The target is an LSM domain-containing protein from Desulfobacter, and the binder is a nanobody of 123 residues. Both chains are numbered sequentially along the sequences shown.

Target sequence: MTESKNIKNRIVRIKLTDGTQINGRINIFGYNRLSDLIMDRSNDFLVITEAILYKTDMENTVKHETIFLGKRYIVWAAPESGQK

Starting nanobody: QVQLQESGGGLVQAGGSLRLSCAASERTSSIAFVGWFRQAPGREREFLAQIFWISGGAYYAESVKDRTTISRDNAKNTVYLEMNNLNADDTGIYFCAAIARSVSSGGNAWDYWGQGTQVTVSS

Backbone model:
């Protein structure tokens, strides 16, 4: 079985309820677009890889290889330009 | 690894404009963000602007966003900072920096820094 073929990556921007923003990668395989994954109520978490967490006007940017983000804490989410 | 080189600094008259360049030595997609910072003598380094390498989405410090533009030319591996209506408070050393996707985290995410270019605003 070739699991590497089950990859449909999206680079996304996410704002959290505490003001933190995230730039990271989400595999949306099995969905037509990012919004379908986010709105899927059967899963309460997003898996974000190569995550960069920041506040827009600060040097306090940190990186995590993988994070599991509770969807309930999202204020907004958007794919980077040109992605769906 | 990535090497960054700033250029375009120098003496500028008050009310004038600057256009700085930051050339990256490596032609890879591993860069996630490029940003500009500055440091005046005796002050802490100040964030000015950042740009997402792939999409060109830009973010600006509130204090400068009305007169500042960050842009990129991926074919030349170069990021530009333009700032208008300069005053004496804009004098300082301007640095570009980059965040790479694959470099391990550990506090400060800005992995690579240029050596800086001096900008001096005469009044």
């Amino acid at each position: 079985m070739t699991e590497s073929k089950n990859i449909k990556n999206r680079i996304v921007r996410i704002k959290l309820t505490d003001g933190t923003q995230i730039n990271g990668r989400i595999n949306i395989f099995g969905y037509n677009r990012l919004s379908d994954l986010i709105m899927d109520r059967s899963n309460d978490f997003l898996v974000i890889t190569e995550a960069i967490l920041y506040k827009t006007d600060m040097e306090n940017t940190v990186k995590h290889e993988t994070i599991f983000l509770g969807k309930r804490y999202i204020v907004w989410a958007a794919p980077e330009s040109g992605q769906k | 690894q990535v090497q960054l080189q700033e250029s375009g600094g120098g003496l500028v008259q008050a009310g004038g404009s600057l256009r700085l360049s930051c050339a990256a030595s490596e032609r890879t997609s591993s860069i996630a963000f490029v940003g500009w910072f500055r440091q005046a003598p005796g002050r802490e380094r100040e964030f000015l602007a950042q740009i997402f390498w792939i999409s060109g989405g830009a973010y600006y410090a509130e204090s400068v966003k009305d007169r500042t533009t960050i842009s990129r030319d991926n074919a030349k591996n170069t990021v530009y900072l333009e700032m208008n209506n300069l005053n004496a408070d804009d004098t300082g050393i301007y640095f570009c920096a980059a965040i790479a996707r694959s470099v391990s985290s550990g506090g400060n995410a800005w992995d690579y820094w240029g050596q800086g270019t001096q900008v001096t605003v005469s009044s």

The starting design sits across several strands and loops of the target. In CDR1, Phe33 packs on the target's Asn23, Ile52 and Tyr54. In CDR2, Phe52 packs on the target's Ile11, Asn23 and Glu80, Ser55 hydrogen-bonds to Glu80, and Tyr59 packs on Thr56. CDR3 runs beside the target's Thr61, Val62 and Lys63: Ile99 packs on Ile52 and Lys63, Ala109 pairs backbone to backbone with Thr61, and Asp111 forms a salt bridge with Lys63. Framework residues Phe37 and Arg45 meet the target's Glu59, and Phe47 packs on Asp57. The structures are computed, and whether a substitution strengthens, weakens or preserves binding is likewise judged by computation, not measured.

The first variant combines Gln50 to Ser in CDR2 with Ala100 to Val in CDR3. Gln50 has no steady contact with the target, while the backbone of Ala100 hydrogen-bonds to the target's Lys63. Per the model, the pair probably boosts affinity for the target by a large margin, and it becomes the baseline. Ser50 now lightly touches the target's Met58, Tyr59 shifts its packing from Thr56 to Met58, and Val100 keeps the backbone bond to Lys63. A smaller residue at 50 may allow a closer fit around Met58, but the two substitutions are not separated.

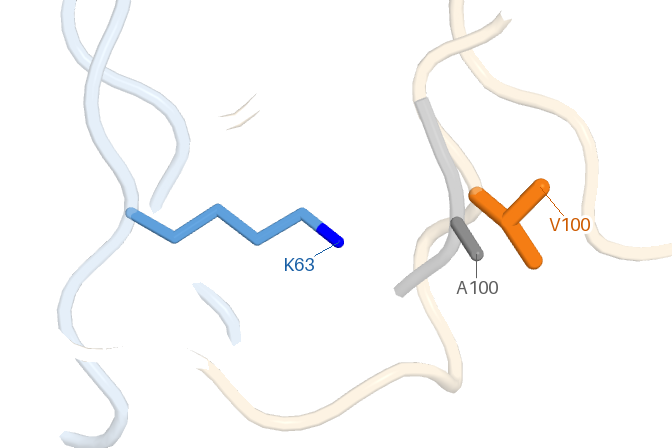
Ala100 to Val in CDR3, shown with the target's Lys63; the old side chain is gray, the new one orange and the target blue. Each close-up shows one of several predicted models, with close polar atoms joined by dashes; the description keeps to bonds found in a majority of the models.

The next variant pairs Ile99 to Ser with Gly107 to Val, both in CDR3. In the baseline, Ile99 packs on the target's Ile52 and Thr61, and Gly107 lies lightly against Thr61, Val62 and Lys63. Taken alone, this double variant may well bind the target far less tightly than the running best, so the baseline stands. The model finds no reliable placement for it, leaving no new contacts to read. Serine offers little greasy surface to Ile52, which may contribute, though the added bulk at 107 could matter as much.

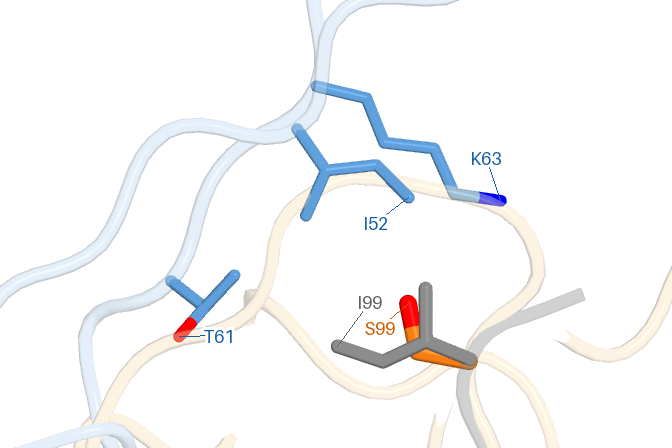
Ile99 to Ser, laid onto the earlier design's pose, near the target's Ile52, Thr61 and Lys63.

Ser50 to Asp is then combined with Asp111 to Phe. Ser50 lightly touches the target's Met58, and Asp111 holds the salt bridge with Lys63. If both substitutions are made, the binder is predicted to bind the target much worse, and neither is kept. The binding pose is again too uncertain to give contacts. Phenylalanine cannot replace the negative charge that faces Lys63, a likely part of the loss, while Asp50 places a charge beside a nonpolar methionine.

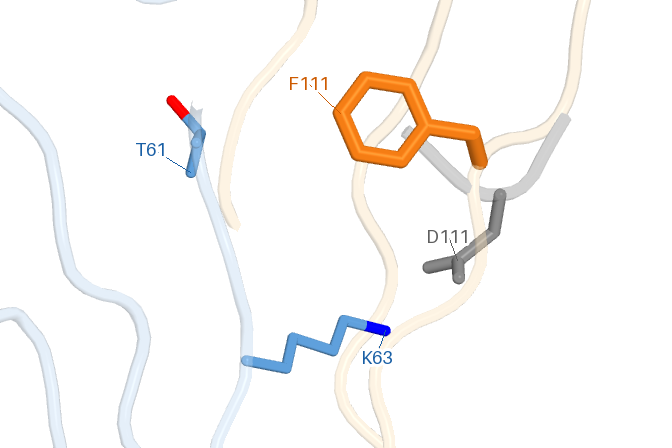
Asp111 to Phe, laid onto the earlier design's pose, near the target's Thr61 and Lys63.

Another CDR3 pair joins Gly106 to Asp with Asp111 to Pro. Gly106 makes only slight contact with the target's Lys63, and Asp111 again supplies the salt bridge to that lysine. Per the model, the pair probably lowers affinity for the target severely, and the baseline is unchanged. No dependable interface emerges. Proline, like phenylalanine, lacks the charge needed to pair with Lys63; the new aspartate at 106 evidently does not make up for this, but its own effect cannot be isolated.

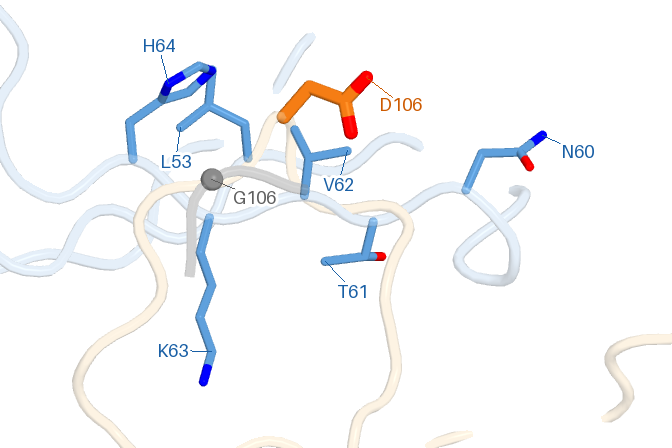
Gly106 to Asp, laid onto the earlier design's pose, near the target's Leu53, Asn60, Thr61, Val62, Lys63 and His64.

Two aromatic residues change together in the following variant: Phe33 to Tyr in CDR1 and Trp110 to Tyr in CDR3. Phe33 packs on the target's Asn23, Ile52, Tyr54 and Met58. Trp110 packs on Met58 and uses its side chain to hydrogen-bond to that residue's backbone. Taken alone, the double variant may well bind the target far less tightly than the running best, and it is set aside. Its pose is not trustworthy enough to show which contacts survive. Tyrosine is smaller than tryptophan and more polar than phenylalanine, so either site could be at fault.

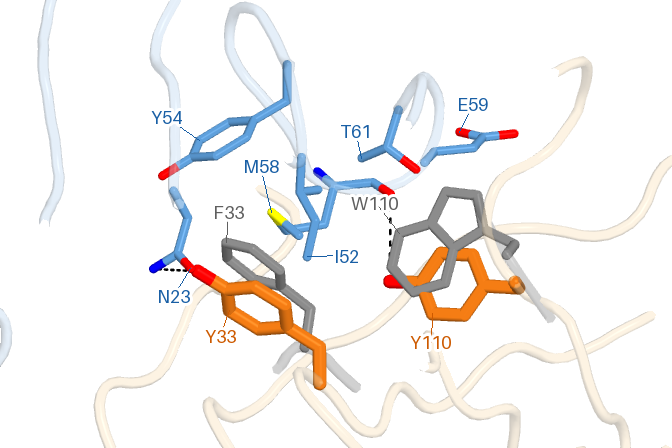
Phe33 to Tyr and Trp110 to Tyr, shown with the target's Asn23, Ile52, Tyr54, Met58, Glu59 and Thr61.

Position 50 is next tested by itself, with Ser50 to Thr. The serine makes a light contact with the target's Met58, and threonine adds only one methyl group. If this substitution is made, the binder is predicted to bind the target much worse, and Ser50 remains. No settled arrangement is found for the threonine variant. Limited room near Met58 is a possible reason, but the contacts alone do not explain so large a loss from so small a change.

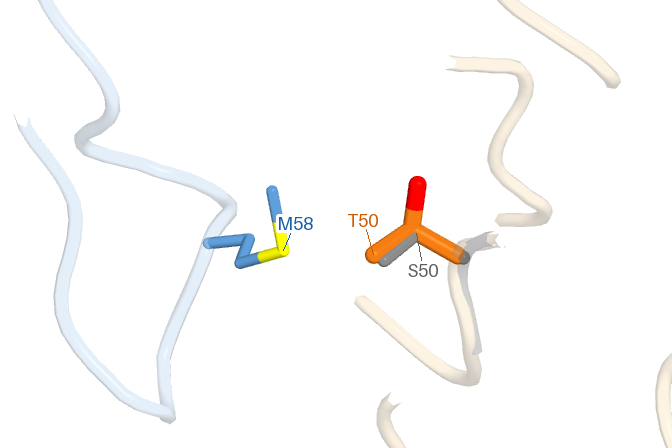
Ser50 to Thr, laid onto the earlier design's pose, near the target's Met58.

Ala109 to Gln is also a single substitution. Ala109 pairs backbone to backbone with the target's Thr61 and packs on Thr61, Val62 and Lys63. Per the model, Ala109 to Gln probably lowers affinity for the target, and alanine is retained. Gln109 keeps only slight contact with Thr61 and Lys63, and the backbone pairing is gone. Elsewhere, Phe52 gains packing on the target's Arg13 and Tyr54 but leaves Glu80, Tyr59 trades a hydrogen bond to Arg13 for packing on Thr56, and Phe37 loses Glu59. The longer side chain probably does not fit where the small alanine lies close to the strand.

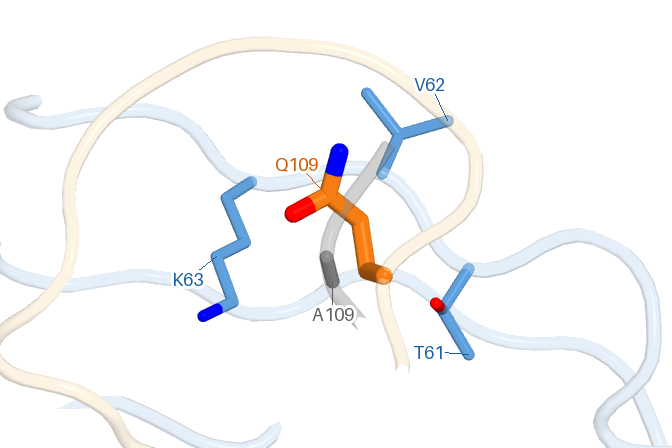
Ala109 to Gln, shown with the target's Thr61, Val62 and Lys63.

CDR3 then receives two charged residues, through Ile99 to Glu and Ser105 to Lys. Ile99 packs on the target's Ile52 and Thr61, while Ser105 lightly touches Lys63, His64 and Glu65. Taken alone, this pair may well bind the target far less tightly than the running best, and the baseline is kept. The model cannot place the variant with confidence. A charged glutamate is a poor match for Ile52, which is a plausible contribution, though the new lysine may also do harm.

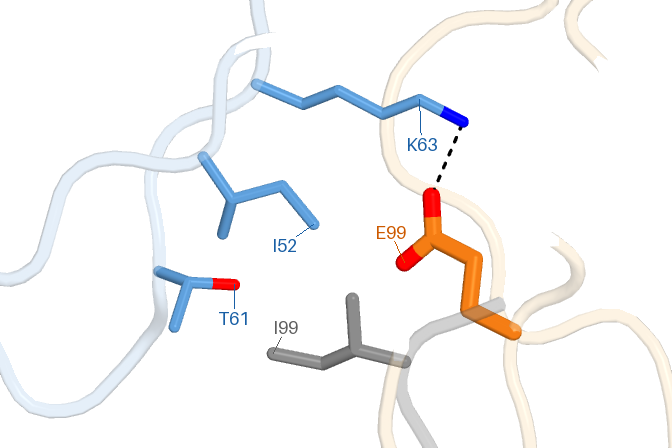
Ile99 to Glu, shown with the target's Ile52, Thr61 and Lys63.

In CDR2, Gly57 to Thr alters a residue that has no steady contact with the target. If this single substitution is made, the binder is predicted to bind the target better, and Thr57 joins the baseline. It now lightly touches the target's Arg13. Threonine offers a small polar side chain where glycine has none, which may help, although so light a contact is thin evidence for the gain.

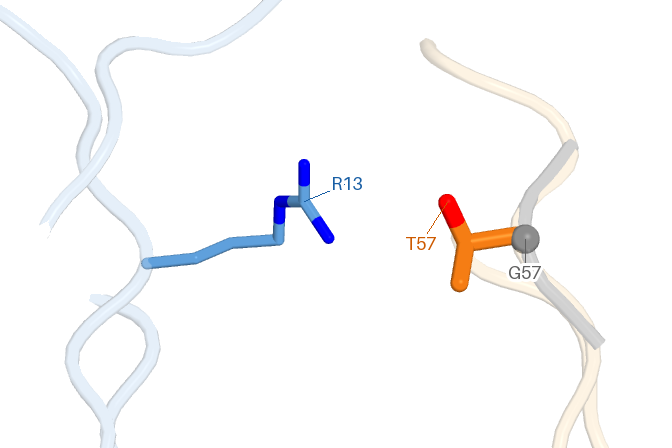
Gly57 to Thr, shown with the target's Arg13.

Ile99 to Val and Gly107 to Ile are tried together. Ile99 packs on the target's Ile52 and Thr61, and Gly107 now pairs backbone to backbone with Lys63. Per the model, the pair probably lowers affinity for the target, and both original residues stay. Val99 still packs on Ile52 but no longer on Thr61; Ile107 only grazes Thr61 and Val62, without the backbone pairing. Phe47 gains a backbone hydrogen bond to the target's Glu59 and Phe52 gains packing on Arg13 and Tyr54, while Tyr59 loses its bond to Tyr54 and Asn108 its bond to the Glu59 backbone. The shorter valine and the bulkier residue at 107 may both contribute.

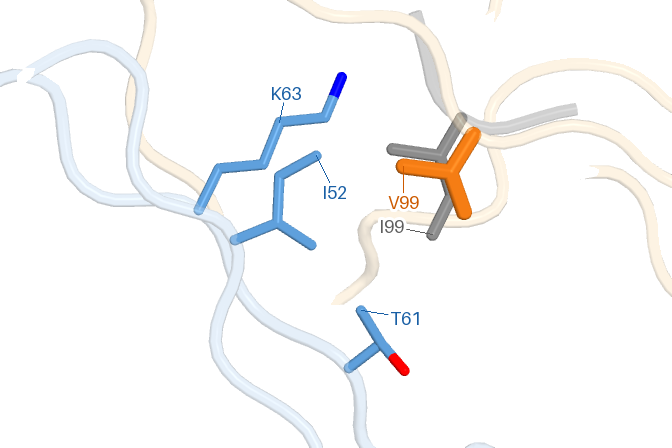
Ile99 to Val, shown with the target's Ile52, Thr61 and Lys63.

Phe33 to Gly removes the aromatic side chain that packs on the target's Asn23, Ile52, Tyr54 and Met58. Taken alone, the Phe33 to Gly variant may well bind the target less tightly than the running best, so Phe33 stays. Gly33 makes no steady contact. Phe52 gains packing on Tyr54 and Met58 but loses Glu80, Tyr59 gains a hydrogen bond to Gln21, Ile99 loses Thr61, and Asn108 loses the Glu59 backbone. The missing nonpolar surface is the likely reason, and these rearrangements do not appear to repay it.

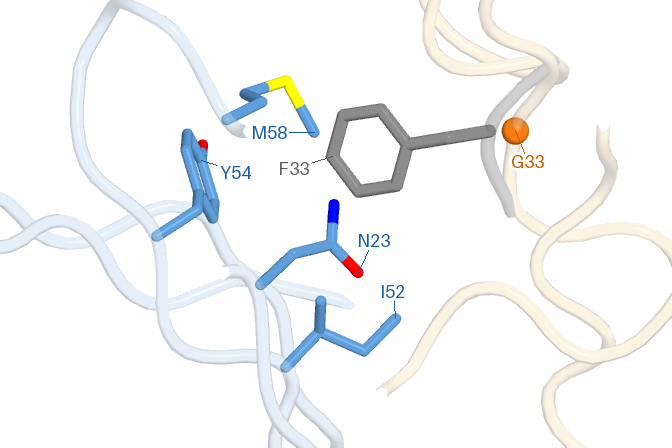
Phe33 to Gly, shown with the target's Asn23, Ile52, Tyr54 and Met58.

The next CDR3 pair is Arg101 to Trp with Asn108 to Tyr. Arg101 packs on the target's Ile11 and Glu50, and hydrogen-bonds to Asn23 and to the backbone of Glu50. The side chain of Asn108 hydrogen-bonds to the backbone of Glu59. If both substitutions are made, the binder is predicted to bind the target better, and both enter the baseline. Trp101 packs on Glu50 and Ile52, giving up the arginine's hydrogen bonds, while Tyr108 keeps the bond to the Glu59 backbone. Broad aromatic packing on Ile52 may outweigh the lost polar contacts, but the gain belongs to the pair.

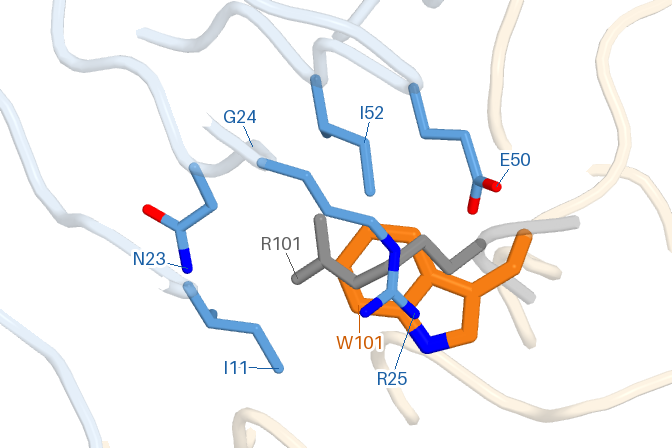
Arg101 to Trp, shown with the target's Ile11, Asn23, Gly24, Arg25, Glu50 and Ile52.

Trp101 to Tyr is now combined with Ala109 to Trp. Trp101 packs on the target's Glu50 and Ile52, and Ala109 pairs with the Thr61 backbone while packing on Thr61, Val62 and Lys63. Per the model, the pair probably lowers affinity for the target by a wide margin, and the baseline holds. Tyr101 keeps both packing contacts, but Trp109 only brushes Glu59 and Thr61. Ile99 loses Ile52, Gly107 loses its backbone pairing with Lys63, and Tyr108 loses its bond to Glu59; Val103 gains a backbone bond to Lys63. Bulk at 109 is the likelier culprit, since the contacts at 101 persist.

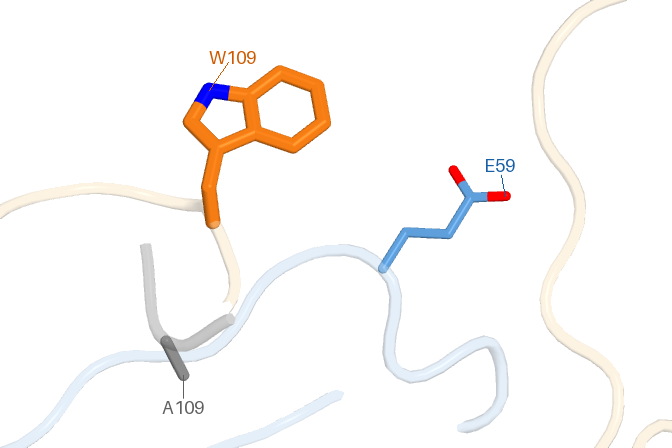
Ala109 to Trp, with the old binder laid onto the new pose, near the target's Glu59.

Ser29 to Asp lies in CDR1, where the serine has no steady contact with the target. Taken alone, the Ser29 to Asp variant may well bind the target about as tightly as the running best, so the baseline is left as it is. Asp29 also makes no steady contact, and the only listed change is that Phe52 no longer packs on Asn23. A side chain away from the interface would be expected to matter little.

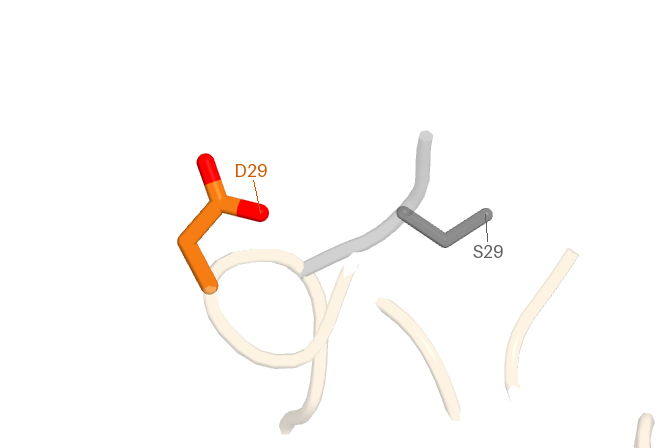
Ser29 to Asp, with the old binder laid onto the new pose and no target residue close enough to draw.

Ala58 to Thr in CDR2 and Ser104 to Gly in CDR3 both alter residues without steady target contacts. If both substitutions are made, the binder is predicted to bind the target about equally well, and neither is carried forward. Thr58 remains clear of the target, while Gly104 comes into faint contact with Glu65. Neither position seems to carry much of the interface.

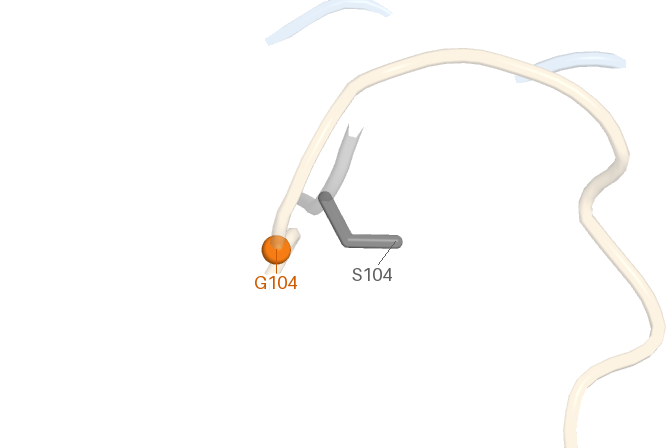
Ser104 to Gly, with no target residue close enough to draw.

Phe33 to Tyr returns, this time by itself. Phe33 packs on the target's Asn23, Ile52, Tyr54 and Met58. Per the model, Phe33 to Tyr probably lowers affinity for the target by a large margin, and phenylalanine is kept. Tyr33 gains hydrogen bonds to Asn23 and Tyr54 and still packs on Asn23, Tyr54 and Met58, but loses Ile52; Ser50 also loses its packing on Met58. The added polar group probably suits this largely nonpolar pocket poorly, even with new hydrogen bonds.

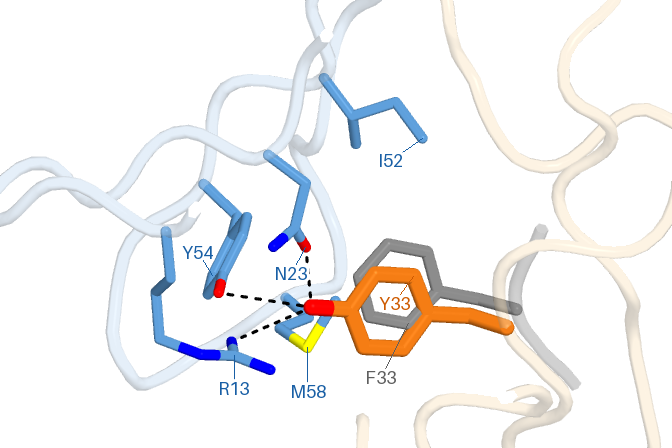
Phe33 to Tyr, shown with the target's Arg13, Asn23, Ile52, Tyr54 and Met58.

Ile54 to Ser in CDR2 is paired with Tyr108 to Arg in CDR3. Ile54 lightly touches the target's Ile11, Glu80 and Ser81, and the side chain of Tyr108 hydrogen-bonds to the backbone of Glu59. Taken alone, this double variant may well bind the target less tightly than the running best, and the baseline is unchanged. Ser54 retains only a slight contact with Glu80, and Arg108 grazes Thr61 without the bond to Glu59. Both sites lose contact, so the blame cannot be divided.

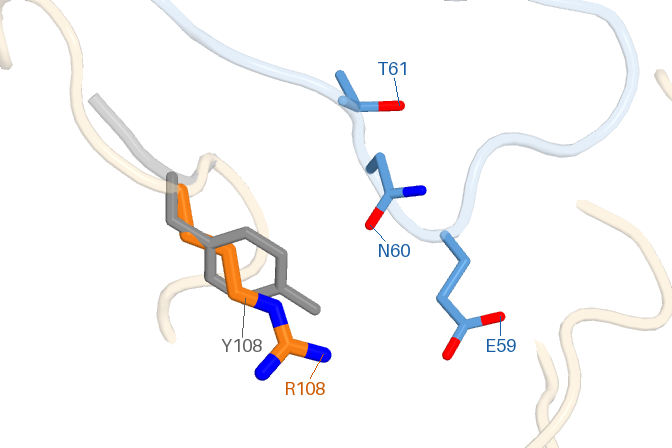
Tyr108 to Arg, shown with the target's Glu59, Asn60 and Thr61.

The best design overall carries Ser50, Thr57, Val100, Trp101 and Tyr108. It is predicted to bind far better than the starting design, with moderate confidence in its modelled interface.

Final nanobody: QVQLQESGGGLVQAGGSLRLSCAASERTSSIAFVGWFRQAPGREREFLASIFWISGTAYYAESVKDRTTISRDNAKNTVYLEMNNLNADDTGIYFCAAIVWSVSSGGYAWDYWGQGTQVTVSS

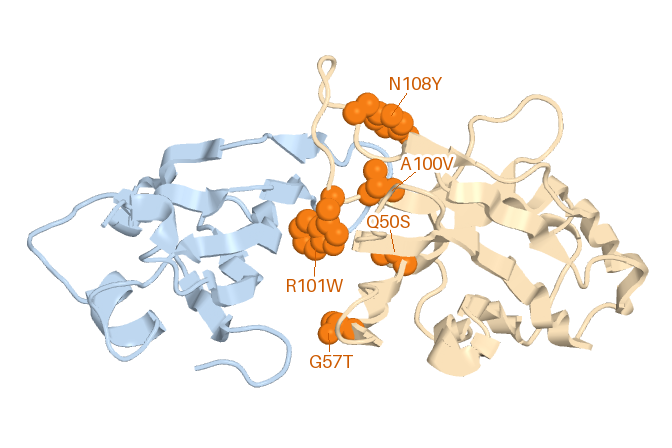
The whole final complex, with the target pale blue, the binder pale orange and the side chains that differ from the start shown as orange spheres.

For this target, the predictions favor a nonpolar core facing Ile52, Tyr54 and Met58. Binder position 33 wants phenylalanine: glycine gives up the packing, and tyrosine is predicted to be much worse despite its hydrogen bonds. Position 99 appears to want isoleucine, since serine, glutamate and valine all accompany losses, though always beside another substitution. Position 101 accepts a large aromatic residue over Glu50 and Ile52.

Along the target's Thr61 to Lys63 strand, small residues are favored. Alanine at 109 preserves the backbone pairing that glutamine and tryptophan lose, and glycine at 107 is best left alone, with the doubt that its replacements were tested only in pairs. Asp111 should probably remain acidic to meet Lys63, as both uncharged replacements accompany large predicted losses, again in pairs. At 108, a side chain that can reach the Glu59 backbone looks useful, as both asparagine and tyrosine do.

Near Met58, serine is the safest choice at position 50; even threonine is predicted to be much worse. Threonine at 57 is favored beside Arg13, while changes at 29, and at 58 and 104 together, are predicted to matter little. The main things to avoid are polar or charged groups against the nonpolar core, bulk against the Thr61 to Lys63 strand, and loss of the negative charge facing Lys63.